Antibody Fv variants against a cytochrome oxidase subunit II copper A domain protein

The target was a cytochrome oxidase subunit II copper A binding domain-containing protein from Pseudomonadota.

Target sequence: MHRRTMIALLAGSALGAARLAAETPAEIRISAKKFEFHPNRVTVKAGQPVMLVLTSEDRIHGFKMPDLGVRTDIVPGQETRVALLPTKPGSFTFFCDVFCGGGHEDMDGTLIVAA

Starting Fv, numbered sequentially along each chain: VH: QVQLVQSGAEVKKPGASVKVSCKASGYTSIFLATNWMRQAPGQGLEWMGWIEDAYDESTYADKFQGRVTFTLDTSISTAYMELSRLRSDDTAVYYCARMIIRLGGYKLRVIWGQGTLVTVSS VL: DVVMTQSPLSLPVTLGQPASISCRSSQSLLDKHKINKLHWYLQKPGQSPQLLIYEENNRASGVPDRFSGSGSGTDFTLKISRVEAEDVGVYYCMQTLEEPHTFGQGTKLEIK

All structures and binding effects described here were computed, not measured.

Design 1 combined heavy p.Glu52Tyr and p.Ala54Tyr in CDR-H2. In the starting Fv, the first parent, Glu52 formed a salt bridge with target Lys34 and Ala54 lay against target Arg59. Computed binding went down sharply, and the pair was dropped. No reliable pose emerged, and the lost charge could not be separated from the bulk of two new rings.

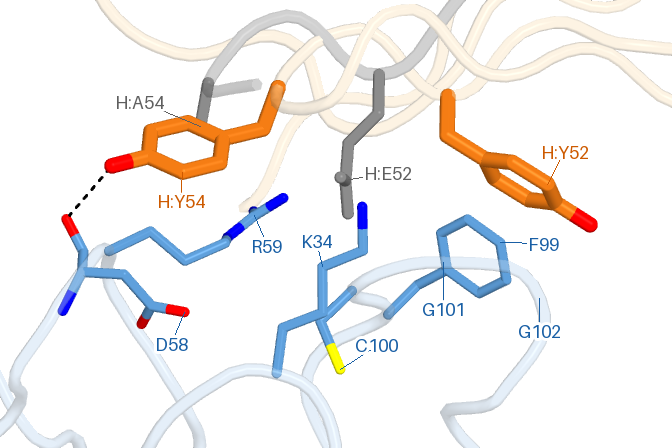
Heavy p.Glu52Tyr and p.Ala54Tyr near target Lys34, Asp58 and Arg59, with old side chains gray, new ones orange and target residues blue. Each close-up shows one of several predicted models, with close polar atoms joined by dashes; only those that persist from model to model count as bonds in the text.

Design 2 made heavy p.Gly104Leu in CDR-H3, where the glycine backbone hydrogen-bonded to target Asp73. The mutation was predicted to diminish binding greatly, so the parent stayed. The complex could not be modelled with confidence. Glycine permits tight approaches and unusual backbone angles, either of which this hydrogen bond may have required.

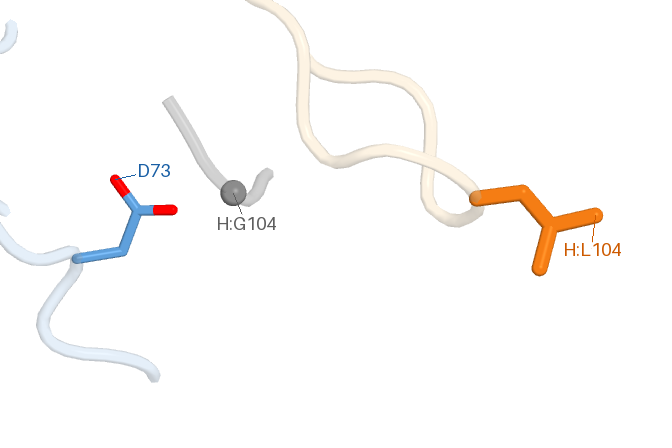
Heavy p.Gly104Leu, laid onto the parent's pose, beside target Asp73.

Design 3 introduced heavy p.Met99Val at a CDR-H3 position resting on target Phe99. Computed binding fell steeply, and methionine was retained. The variant's placement was uncertain, but short, branched valine probably could not reach a ring that flexible methionine could.

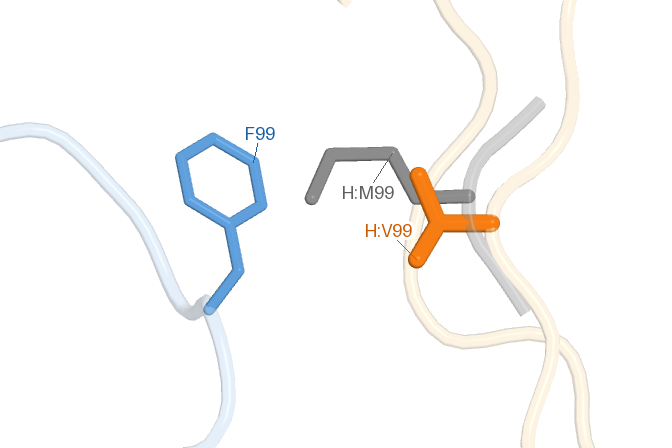
Heavy p.Met99Val beside target Phe99.

Design 4 paired heavy p.Ile101Val in CDR-H3 with light p.Glu56Ala in CDR-L2. The isoleucine touched target Ile60 and Val98, while the glutamate had no consistent target contact. Together they were predicted to diminish binding, and neither was kept. With no dependable pose, either a smaller hydrophobic contact or an indirect effect of the removed charge remained possible.

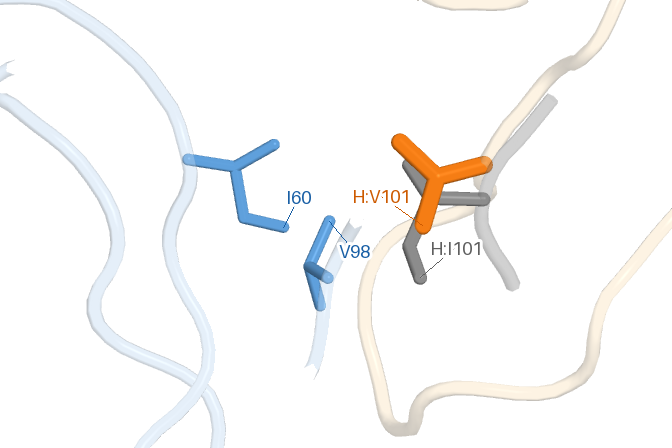
Heavy p.Ile101Val with target Ile60 and Val98.

Design 5 carried heavy p.Glu52Met and p.Tyr55Phe in CDR-H2. Glu52 paired with target Lys34, while Tyr55 lay against target Lys34 and Asp58 and hydrogen-bonded to the latter. Computed binding dropped far below that of the parent, which was retained. No trustworthy pose resulted. Removing both a carboxylate and a hydroxyl plausibly left this charged patch short of polar partners.

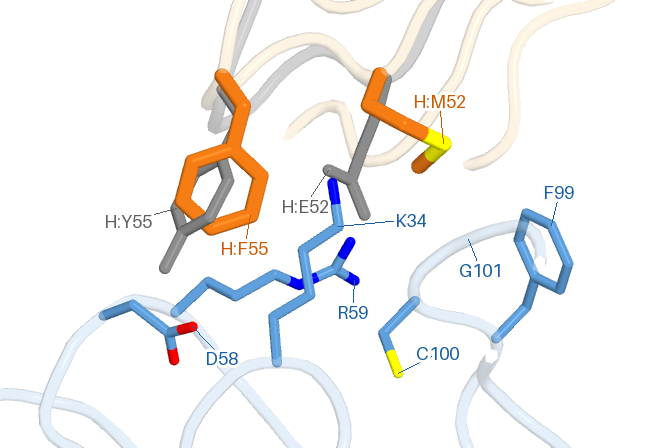
Heavy p.Glu52Met and p.Tyr55Phe, laid onto the parent's pose, near target Lys34, Asp58 and Arg59.

Design 6 tested heavy p.Ala54Tyr alone, replacing the methyl group that touched target Arg59. This was predicted to boost binding greatly, and the design became the parent. Tyr54 lay against target Asp58 and Arg59 and hydrogen-bonded to the Asp58 backbone, although heavy Glu52 lost its salt bridge to target Lys34. The broader contact probably outweighed that loss. In hindsight, the trouble in design 1 likely came from heavy Tyr52, alone or by crowding Tyr54.

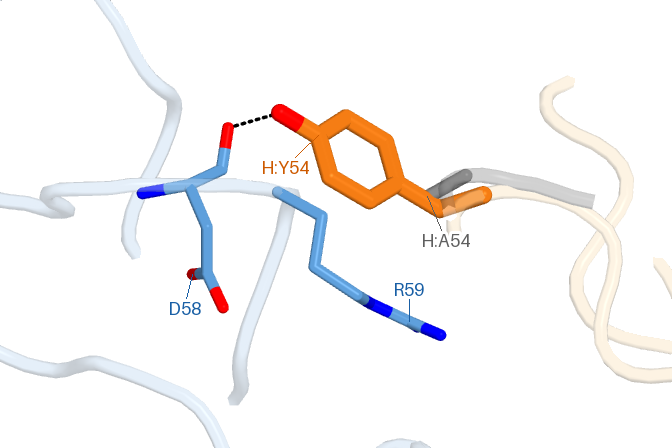
Heavy p.Ala54Tyr with target Asp58 and Arg59.

Design 7 made heavy p.Tyr55Asp, replacing a ring that now touched target Lys34, Asp58 and Arg59 and hydrogen-bonded to Asp58. Computed binding went down, leaving the parent in place. Heavy Asp55 and Glu52 both gained salt bridges to target Lys34. However, Glu52 lost one to target Arg59, and heavy Trp50 lost contact with target Gly101 and Gly102. The new charge pairs apparently did not repay these losses and the missing ring.

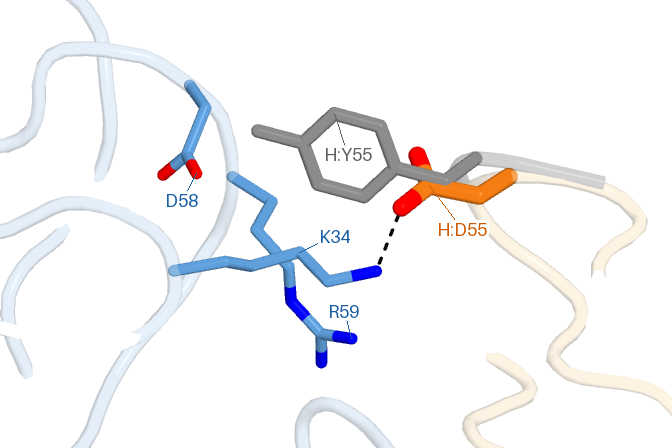
Heavy p.Tyr55Asp with target Lys34, Asp58 and Arg59.

Design 8 joined heavy p.Ile100Tyr in CDR-H3 to light p.His101Tyr in CDR-L3. Neither original residue touched the target consistently. Computed binding went up, and both mutations were carried forward. Light Tyr101 only grazed target Phe99, and heavy Tyr100 made no lasting contact. The contacts did not explain the gain, and neither mutation could be credited alone.

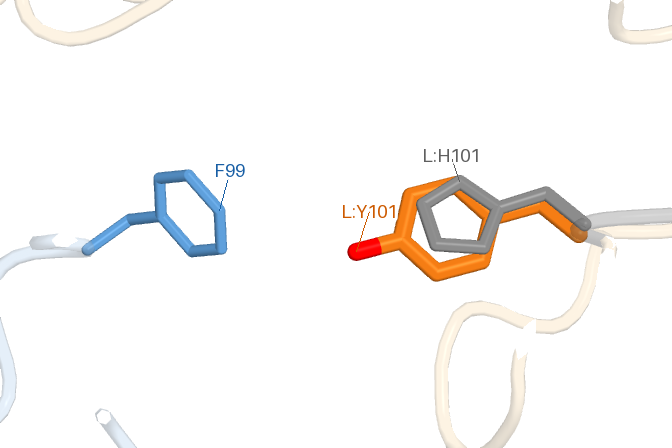
Light p.His101Tyr near target Phe99.

Design 9 applied heavy p.Tyr55Asp to this new parent, where Tyr55 still touched target Lys34, Asp58 and Arg59 and hydrogen-bonded to Asp58. The mutation was predicted to boost binding and was adopted. Asp55 lay against target Lys34 and formed a salt bridge with it, and heavy Glu52 regained its own. Heavy Glu57 gained contact with target Gly101 and a hydrogen bond to the target Gly102 backbone, while heavy Tyr54 lost its hydrogen bond. Only the mutations of design 8 distinguished this sequence from design 7, so they may have shifted how the Fv sat, letting the acidic cluster engage more fully.

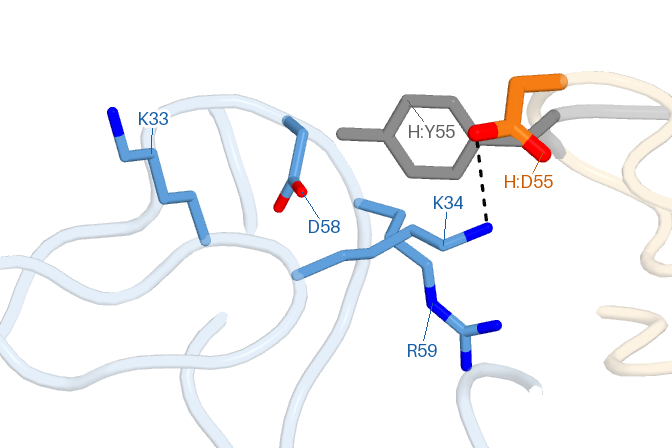
Heavy p.Tyr55Asp with target Lys33, Lys34, Asp58 and Arg59.

Design 10 introduced heavy p.Ile101Leu where the isoleucine touched target Ile60. Computed binding was essentially unchanged, and the parent stood. Leucine kept that contact, suggesting that the exact branching mattered little.

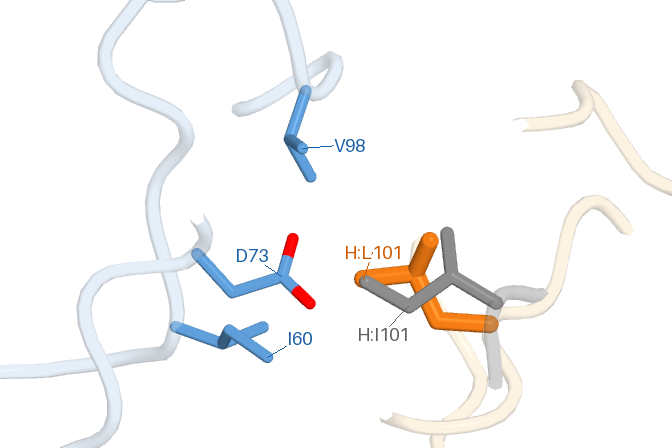
Heavy p.Ile101Leu with target Ile60, Asp73 and Val98.

Design 11 combined heavy p.Ile101Val with light p.Ile35Leu in CDR-L1, at residues touching target Ile60 and Phe95, respectively. Predicted binding held about level, and neither was adopted. Both contacts persisted, and heavy Tyr106 added a hydrogen bond to the target Asp97 backbone. Valine's apparent acceptability cast suspicion on light p.Glu56Ala in design 4, though the parents differed and neither design isolated a mutation.

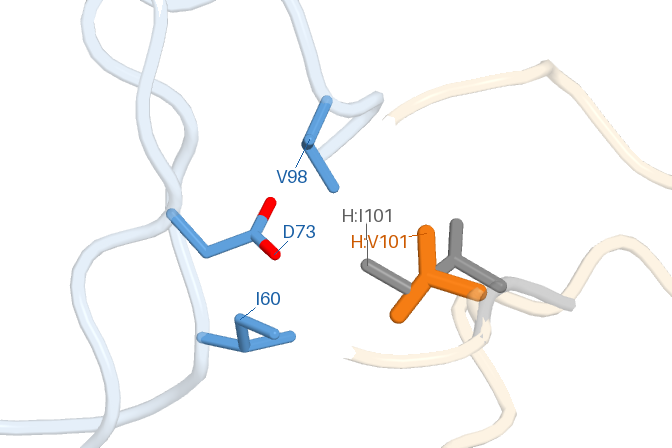
Heavy p.Ile101Val with target Ile60, Asp73 and Val98.

Design 12 made heavy p.Trp50Gln in CDR-H2, where the indole covered target Phe99, Gly101 and Gly102. Computed binding went down a long way, so tryptophan stayed. Glutamine reached only Phe99. Heavy Glu52 picked up contacts with both glycines but lost its salt bridge to target Arg59, and heavy Glu57 lost its links to target Lys34 and Gly101. The broad ring probably both covered the target loop and positioned the neighbouring acids.

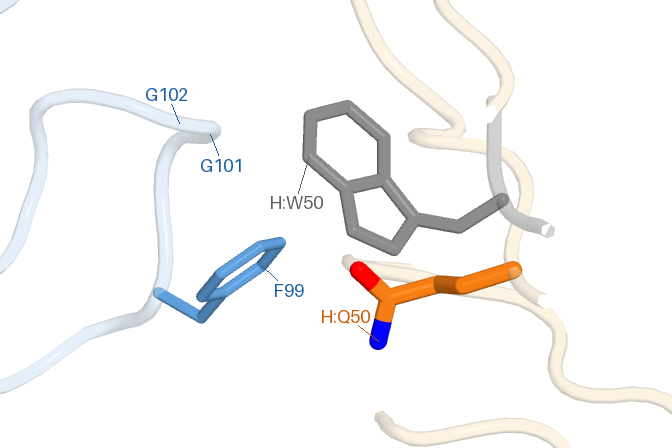
Heavy p.Trp50Gln with target Phe99, Gly101 and Gly102.

Design 13 tested light p.Lys32His in CDR-L1, whose lysine formed salt bridges with target Asp106 and Asp108. The change was predicted to diminish binding and was set aside. Histidine touched target Glu105 and Asp106 and hydrogen-bonded to Asp108 and the Glu105 backbone. Being mostly neutral, it likely could not replace a full positive charge on this acidic patch.

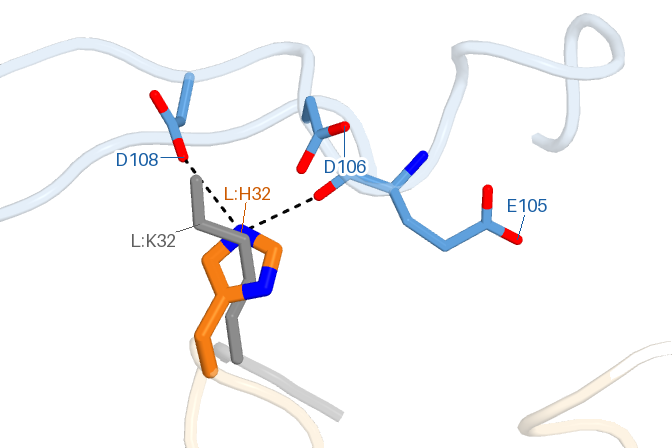
Light p.Lys32His with target Glu105, Asp106 and Asp108.

Design 14 paired heavy p.Tyr54Trp with heavy p.Met99Val. The tyrosine lay against target Asp58 and Arg59, and the methionine against target Phe99. A large fall in computed binding followed, and the parent was kept. The pose was unresolved. Valine alone had been very costly in design 3 and might have explained the fall, leaving tryptophan's effect unknown.

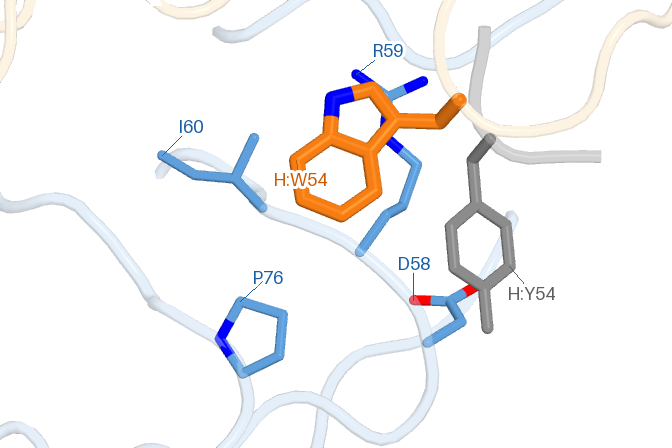
Heavy p.Tyr54Trp with target Asp58, Arg59, Ile60 and Pro76.

Design 9 was the best overall, with predicted binding far above that of the starting Fv. It carried heavy p.Ala54Tyr, p.Tyr55Asp and p.Ile100Tyr, plus light p.His101Tyr, and its interface was modelled with confidence.

Final sequence: VH: QVQLVQSGAEVKKPGASVKVSCKASGYTSIFLATNWMRQAPGQGLEWMGWIEDYDDESTYADKFQGRVTFTLDTSISTAYMELSRLRSDDTAVYYCARMYIRLGGYKLRVIWGQGTLVTVSS VL: DVVMTQSPLSLPVTLGQPASISCRSSQSLLDKHKINKLHWYLQKPGQSPQLLIYEENNRASGVPDRFSGSGSGTDFTLKISRVEAEDVGVYYCMQTLEEPYTFGQGTKLEIK

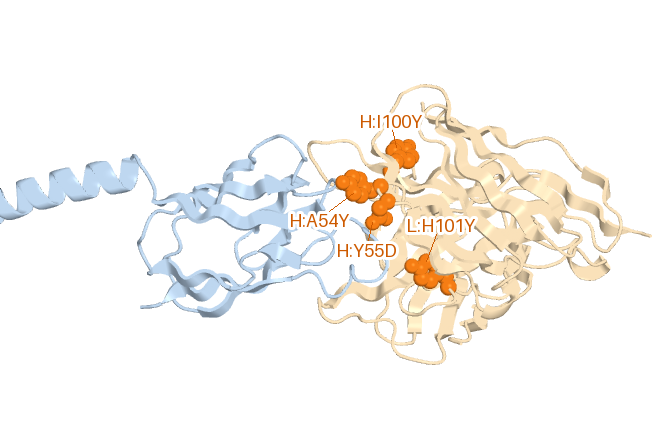
The whole final complex, with the target pale blue, the binder pale orange and side chains that differ from the start as orange spheres.

Overall, the predictions favored a hydrophobic centre flanked by matched charges. Target Phe99 and its glycine-rich loop were best served by a broad aromatic at heavy 50 and a long, flexible methionine at heavy 99. Target Asp58 and Arg59 favored tyrosine over alanine at heavy 54. Acids at heavy 52, 55 and 57 met target Lys34, although Asp55 helped only once heavy Tyr100 and light Tyr101 were present. Target Asp106 and Asp108 favored a positive charge at light 32. Similar aliphatic residues appeared acceptable at heavy 101 and light 35, facing target Ile60 and Phe95. The predictions argued against shrinking heavy Trp50 or Met99, adding bulk at heavy Gly104 and neutralizing light Lys32, and, on the evidence of paired mutations only, against replacing heavy Glu52 with a large uncharged residue.